User: The target is a polymerase beta nucleotidyltransferase domain-containing protein from Candidatus Wolfebacteria, possibly just one domain of it, and the binder is a nanobody.

Target sequence: MDEALIILFGSRAKGTARESSDFDVAVLKDHPIDYFGSEFGDMLRFMSEKFHMPYDRIDLVDLFDASPLLWHEAATHGKLLQGIEGQFVGFKIRAWKRFMGAQKLYRMRFTHLAEKMKTFT

Starting nanobody: QVQLVESGGGLVQAGGSLRLSCAASGRTFSIYKMGWFRQAPGKERESVAAINWSSGDTHYADSVKGRFTISRDNSKNTVYLQMNSLKPEDTAVYYCAAEAKDGGPRRSTRLYWGQGTQVTVSS

This is the structural model for those sequences.
């Protein structure tokens, strides 16, 4: 049973890719990808065989500890290649919450700084 | 973007030694691991050795354990592979690889590859 979400994103998912463009593939597991073990090679082989992606043009990125911006990019125009649809919906909701939370924090910092500047003038 | 430059490959007789080097460069990045993969003709690329950048912990493929030694110089963002007691089955293209986080706004962690260096072990 495959416990991962595997998501095509980037230019290929947005329809802006050139023929020579890499395939941007995001992976979300319950653990970080072991790039130096067999897990990475197994995932590349799976994608190459199942989705006919050229092995040397797959750009695989790990979402496990990724920033809200990367989660947002994968969620906004991402296309689920492998995984449970309900988990993908949950991922998109979490990505949106993380992204909005990051924006809210920046807005709060600007407001605080603006109020601080008023008290000095 | 991280760039990796390998050096040190070549032709050597069985039982001989080679030392590979790989330097990481580019814009702001944080290295988590570096290591080496190899690919023989008609075979899939396989992990050979890896080193955790902060702790110095190492890992080796069973086929090279006791013969190869990975080391690092954090100040130069460089990893080394000392290959001793070389065998004809060690013949392959050796690729440096780095698991690194880009310092840009995405802050993505991914695996970066070097161009590869040929190691040929003659009997």
């Amino acid at each position: 049973m495959d416990e991962a979400l595997i998501i095509l994103f980037g230019s290929r998912a947005k329809g802006t890719a050139r023929e020579s463009s890499d395939f941007d593939v995001a992976v979300l597991k319950d653990h970080p990808i072991d790039y130096f073990g067999s897990e990475f090679g197994d995932m590349l082989r799976f994608m190459s065989e199942k989705f006919h992606m050229p092995y040397d043009r797959i750009d695989l990125v790990d979402l496990f500890d990724a920033s809200p911006l990367l989660w947002h990019e994968a969620a906004t125009h991402g296309k689920l290649l492998q995984g449970i649809e309900g988990q993908f919906v949950g991922f998109k909701i979490r990505a949106w919450k993380r992204f909005m939370g990051a924006q809210k924090l920046y807005r709060m910092r600007f407001t605080h700084l603006a109020e601080k500047m008023k008290t000095f003038t | 973007q991280v760039q990796l430059v390998e050096s040190g490959g070549g032709l050597v007789q069985a039982g001989g030694s080679l030392r590979l080097s790989c330097a990481a460069s580019g814009r702001t990045f944080s290295i988590y691991k570096m290591g080496w993969f190899r690919q023989a003709p008609g075979k899939e690329r396989e992990s050979v050795a890896a080193i955790n950048w902060s702790s110095g912990d190492t890992h080796y493929a069973d086929s090279v354990k006791g013969r190869f030694t990975i080391s690092r110089d954090n100040s130069k963002n460089t990893v080394y592979l000392q290959m001793n007691s070389l065998k004809p089955e060690d013949t392959a293209v050796y690729y440096c690889a780095a698991e690194a986080k880009d310092g840009g706004p995405r802050r993505s962690t991914r695996l970066y590859w070097g161009q590869g260096t040929q190691v040929t072990v003659s009997s």

What does the site look like?

Advisor: On the target, it spans loop residues I33 to F36, Y55 and D65 to S67, the strand from D59 to D62, and helical residues F40, R45, L69, L70 and E73. The nanobody meets it with CDR3, parts of CDR1 and CDR2, and its framework. Numbering is sequential along each chain, with no antibody scheme. Every structure and effect here comes from computed predictions, not measurements.

User: Would the L111I variant outcompete the starting nanobody for the target?

Advisor: Yes, it is predicted to, and it becomes the running best. In CDR3, leucine lies against the target's Y35, F36 and F40, while isoleucine keeps only Y35 and F40. Elsewhere, binder E44 stops nestling against target R45, and binder E99 nears the like-charged target D34. These contacts don't explain the gain, though isoleucine's shape may suit the aromatic patch better.

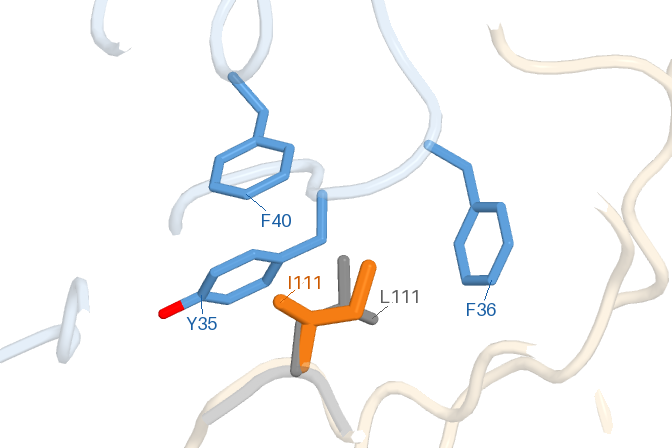
L111I beside target Y35, F36 and F40, with the old side chain gray, the new one orange and target residues blue. Here and below, any dashes link polar atoms that lie close in one sampled model; only those that persist from model to model count as bonds in the text.

User: What's G35I likely to do to binding?

Advisor: Likely diminish it greatly. The binder's G35, in CDR1, only grazes target F36, and with isoleucine there the complex has no reliable predicted arrangement. Glycine may leave space that the target's ring needs.

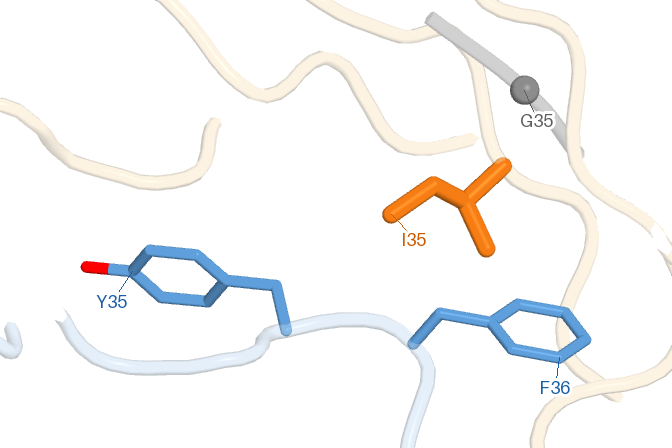
Binder mutation G35I with target Y35 and F36.

User: Where does P105L/R107M/R110L stand relative to the running best?

Advisor: Behind it in predicted binding. All three lie in CDR3. P105 has a backbone hydrogen bond to target S67 and rests on L69, whereas leucine only brushes them. Position 107 makes slight contact either way. L110 sits against target V61 but gives up arginine's salt bridge with D59, and binder T109 loses its backbone hydrogen bond to target Y35. The lost polar contacts may matter, but no single mutation can be blamed.

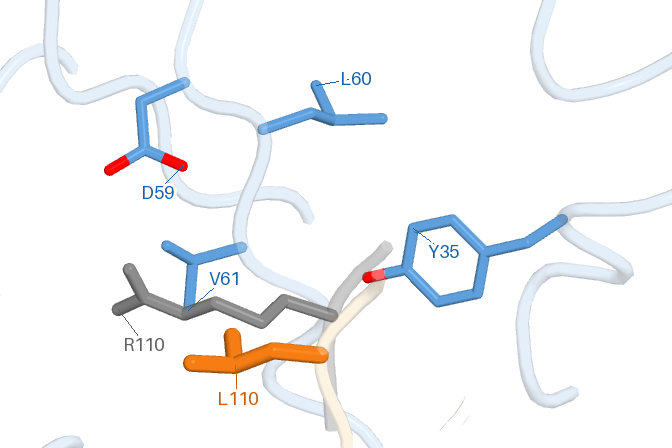
R110L with target Y35, D59, L60 and V61.

User: Is binding preserved in the A97M variant?

Advisor: No, it's predicted to fall sharply. A97, at the base of CDR3, sets its methyl group against target F36. With methionine, the binder's placement becomes uncertain, perhaps because the long side chain takes up the ring's space.

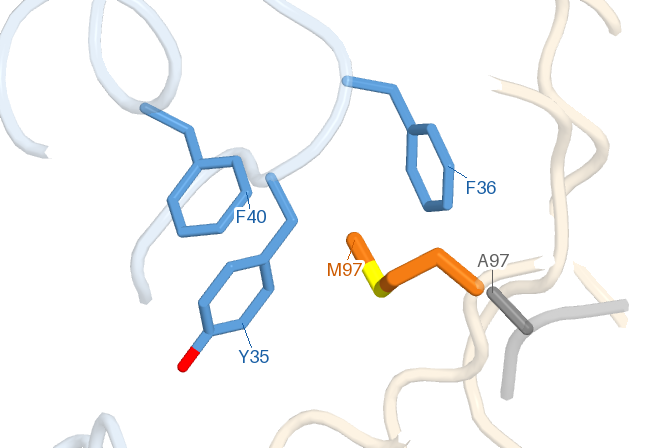
A97M with target Y35, F36 and F40.

User: Does A50Y/A97V/P105F reduce how well the binder holds on?

Advisor: Yes, the modelled hold is reduced. Y50 in CDR2 and V97 both touch target F36, as the alanines do. F105 keeps contact with target L69 but loses proline's backbone hydrogen bond to S67. Binder R106 loses its backbone-to-backbone bond with S67, and T109 its bond to target Y35, while binder E99 moves away from target D34. The added bulk may unseat CDR3, though the mutations can't be judged separately.

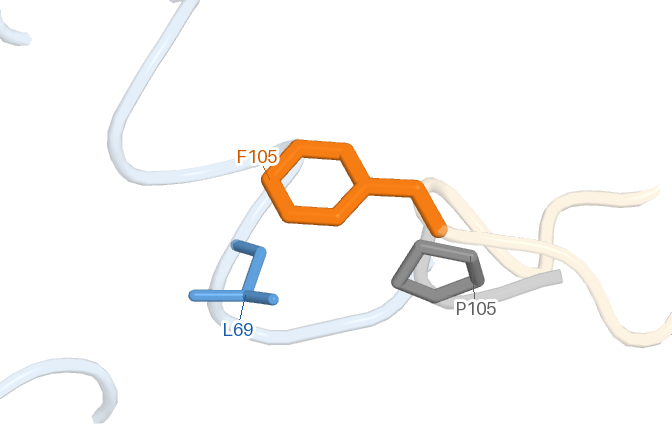
P105F with target L69.

User: Would the E99Y variant outcompete the running best?

Advisor: No, it is expected to lose by a wide margin. E99, in CDR3, lies against target Y35 and hydrogen-bonds to its backbone. Tyrosine removes the negative charge near target D34, yet no dependable binding mode emerges. Glutamate's fit and hydrogen bond probably outweigh that repulsion.

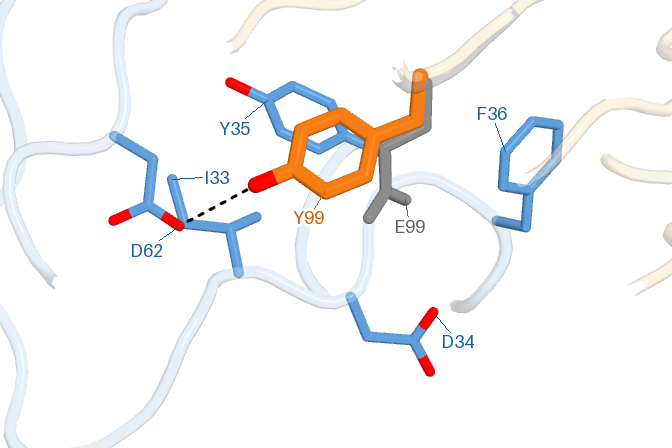
E99Y with target I33, D34, Y35, F36 and D62.

User: What's S108A likely to do to binding?

Advisor: Likely enhance it, so this design becomes the running best. In CDR3, serine just reaches target L70, and alanine lightly touches both L70 and V61. The contacts change little, but dropping a hydroxyl beside these hydrophobic side chains may spare the cost of stripping water from it.

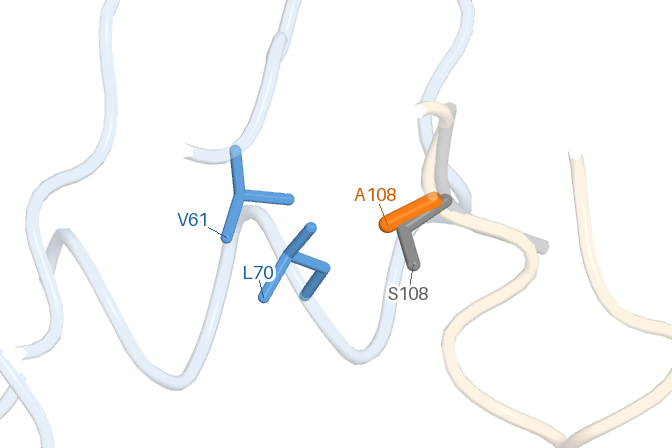
S108A with target V61 and L70.

User: Where does A97P stand against the running best?

Advisor: Far behind, in the prediction. Proline still meets target F36, but binder E99 loses its hydrogen bond to the backbone of target Y35. Proline restricts the backbone and lacks an amide hydrogen, so it may distort the strand leading into CDR3.

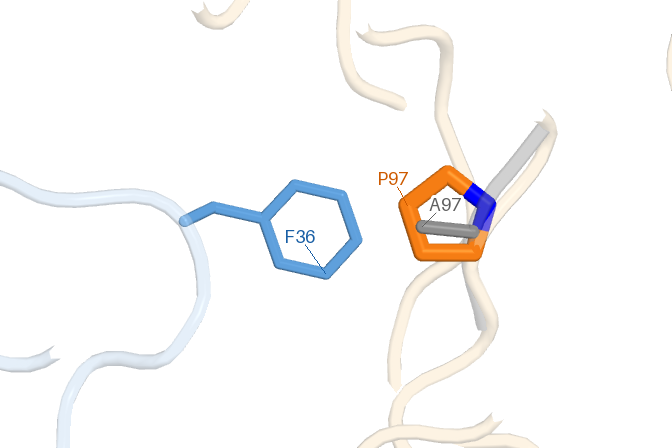
A97P with target F36.

User: Is binding preserved with T109I?

Advisor: No, predicted binding is reduced. T109, in CDR3, makes a backbone hydrogen bond to target Y35 and pairs backbone to backbone with D62. Isoleucine keeps only the bond to Y35. Its larger, nonpolar side chain may nudge the loop away from the target's strand.

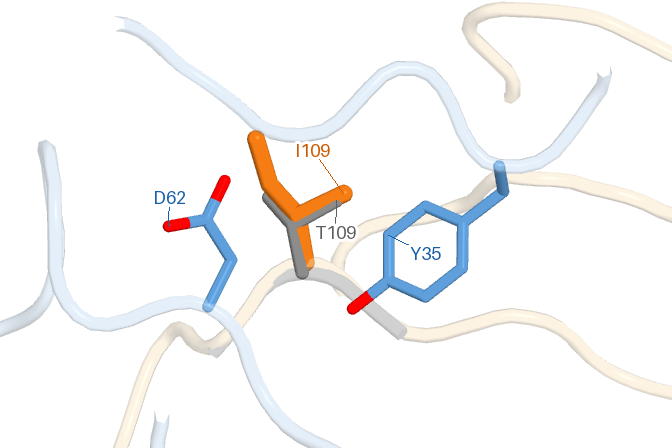
T109I with target Y35 and D62.

User: Does I111Y loosen the binder's hold?

Advisor: Yes, the computed hold is much weaker. Tyrosine keeps isoleucine's contacts with target Y35 and F40 and adds F36. Touching more of the patch doesn't ensure a better fit, and the ring may be too bulky here.

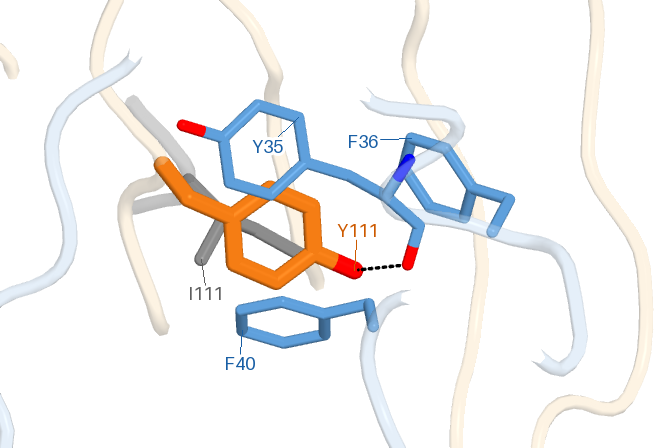
I111Y with target Y35, F36 and F40.

User: Would G35D outcompete the running best?

Advisor: No, it is predicted to lose heavily. Glycine's faint contact with target F36 gives way to a complex with no trustworthy orientation. Aspartate would bring both extra volume and a charge beside a nonpolar ring.

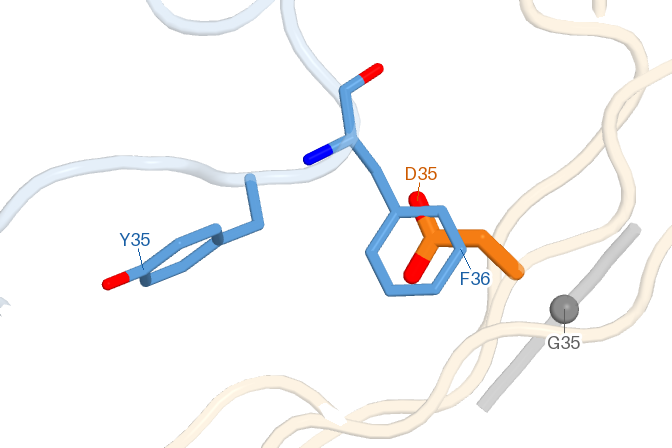
Binder mutation G35D, laid onto the earlier design's pose, with target Y35 and F36.

User: What's G35N/R106K/T109N likely to do?

Advisor: Likely diminish binding a great deal. In the running best, binder G35 skims target F36. R106, in CDR3, bonds through its backbone to target S67, leans on L70 and forms a salt bridge with E73, while T109 bonds to target Y35 and D62. The variant can't be placed with confidence, so the fate of those contacts is unknown. Given the other results at binder position 35, G35N could be enough, but it isn't isolated.

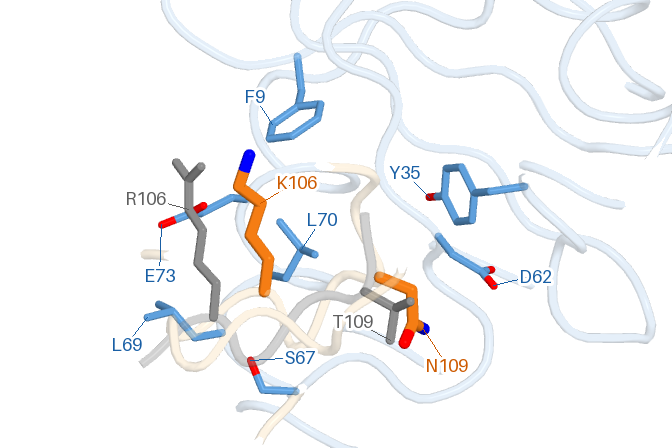
R106K/T109N, laid onto the earlier design's pose, with target F9, Y35, D62, S67, L69, L70 and E73.

User: Where does I111L stand relative to the running best?

Advisor: Behind it, as modelled. Restoring leucine adds target F36 back to the contacts with Y35 and F40, but binder E99 loses its hydrogen bond to the Y35 backbone. Isoleucine is thus favored with either serine or alanine at 108, perhaps because branching near the backbone helps set the loop's shape.

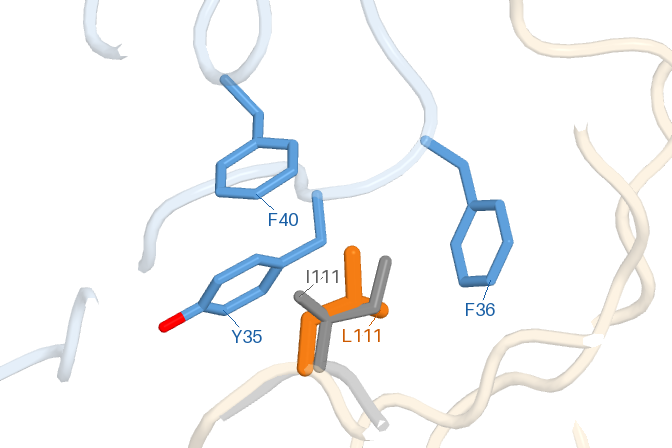
I111L with target Y35, F36 and F40.

User: Is binding preserved in the G35P variant?

Advisor: No, a steep drop is predicted. Glycine sits at the edge of target F36, and with proline the docking is unresolved. Hydrophobic, charged and rigid replacements all fare badly, which suggests that the position needs glycine's small size or backbone freedom.

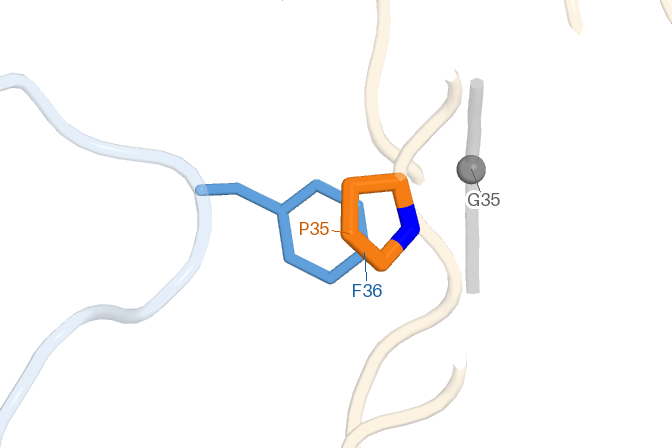
Binder mutation G35P, laid onto the earlier design's pose, with target F36.

User: Does Y32K/D102T/R107G reduce the binder's hold?

Advisor: No, the predicted hold becomes firmer, and this design is now the running best. In CDR1, Y32 has no consistent target contact, while lysine forms a salt bridge with target D65. Position 102, in CDR3, makes no lasting contact with either residue. R107 rests against target S67, whereas glycine engages it through backbone hydrogen bonds. The new charge pair and backbone bonding could both help, but their shares are unknown.

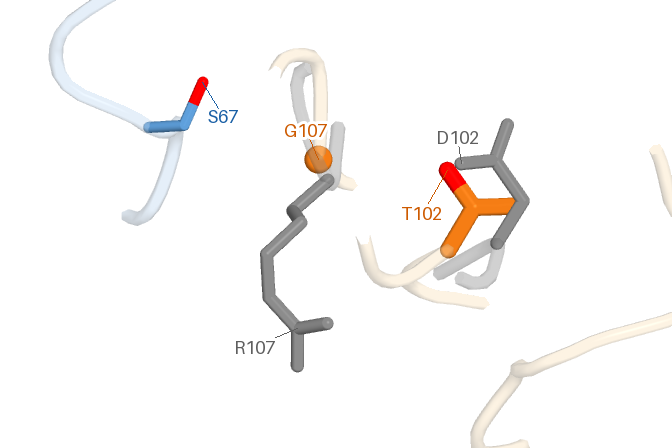
R107G/D102T with target S67.

User: Would K33R/G107R/R110Y outcompete the running best?

Advisor: No, it would probably lose. In CDR1, R33 keeps lysine's salt bridge with target D34 and its contact with F36. R107 retains the backbone bonds to target S67 and also rests against it, so those bonds don't require glycine. Y110 keeps contact with target V61 but loses the D59 salt bridge.

Elsewhere, binder E99 and K101 lose their hydrogen bonds to the backbones of target Y35 and D65, respectively. E99 also draws away from target D34, and binder E44 settles against target R45. The lost polar contacts may explain the decline, though no mutation is isolated.

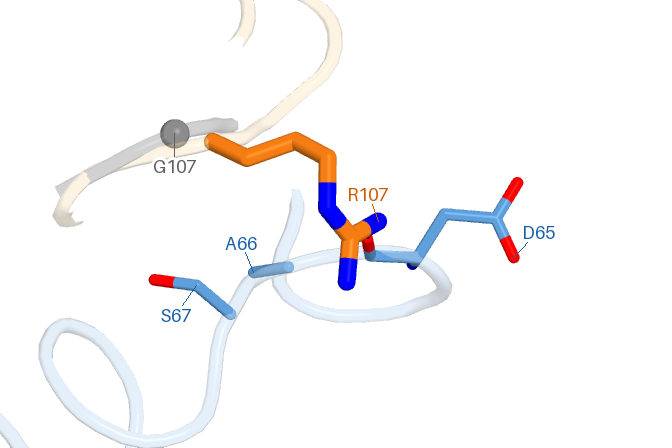
G107R with target D65, A66 and S67.

User: Which design is best overall?

Advisor: The one carrying Y32K/D102T/R107G/S108A/L111I. It is predicted to bind far better than the starting nanobody, and its interface is modelled with confidence.

Final sequence: QVQLVESGGGLVQAGGSLRLSCAASGRTFSIKKMGWFRQAPGKERESVAAINWSSGDTHYADSVKGRFTISRDNSKNTVYLQMNSLKPEDTAVYYCAAEAKTGGPRGATRIYWGQGTQVTVSS

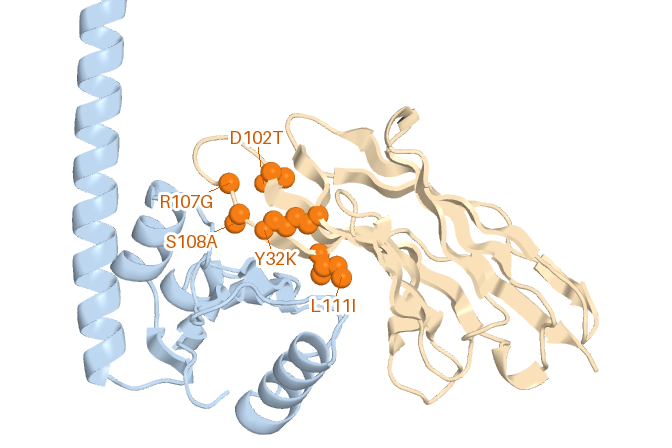
The whole final complex, with the target pale blue, the binder pale orange and side chains that differ from the start as orange spheres.

User: What does this target want from a binder?

Advisor: The predictions favor a close fit around the target's aromatic residues. Target F36 is cradled by binder K33, F37, A50 and A97, with S47 bonding to its backbone and G35 alongside. Glycine at 35 and alanine at 97 are preferred. Isoleucine at 111 suits target Y35 and F40 better than leucine or tyrosine, and binder W113 also covers F40.

They also favor a CDR3 held by backbone hydrogen bonds: E99 to target Y35, K101 to D65, T109 to Y35 and D62, and P105 and G107 to S67. Glutamate at 99 and threonine at 109 beat their larger replacements, and small, nonpolar alanine beats serine at 108.

Around that core, the best design pairs binder K32, K33, R106 and R110 with target D65, D34, E73 and D59, respectively, and binder E44 with target R45. None of these salt bridges is tested alone, though both designs that replace R110 fall behind.

The predictions argue against adding a side chain at binder position 35, placing methionine or proline at 97, putting tyrosine at 99 or 111, and trading CDR3's hydrogen bonds for hydrophobic bulk.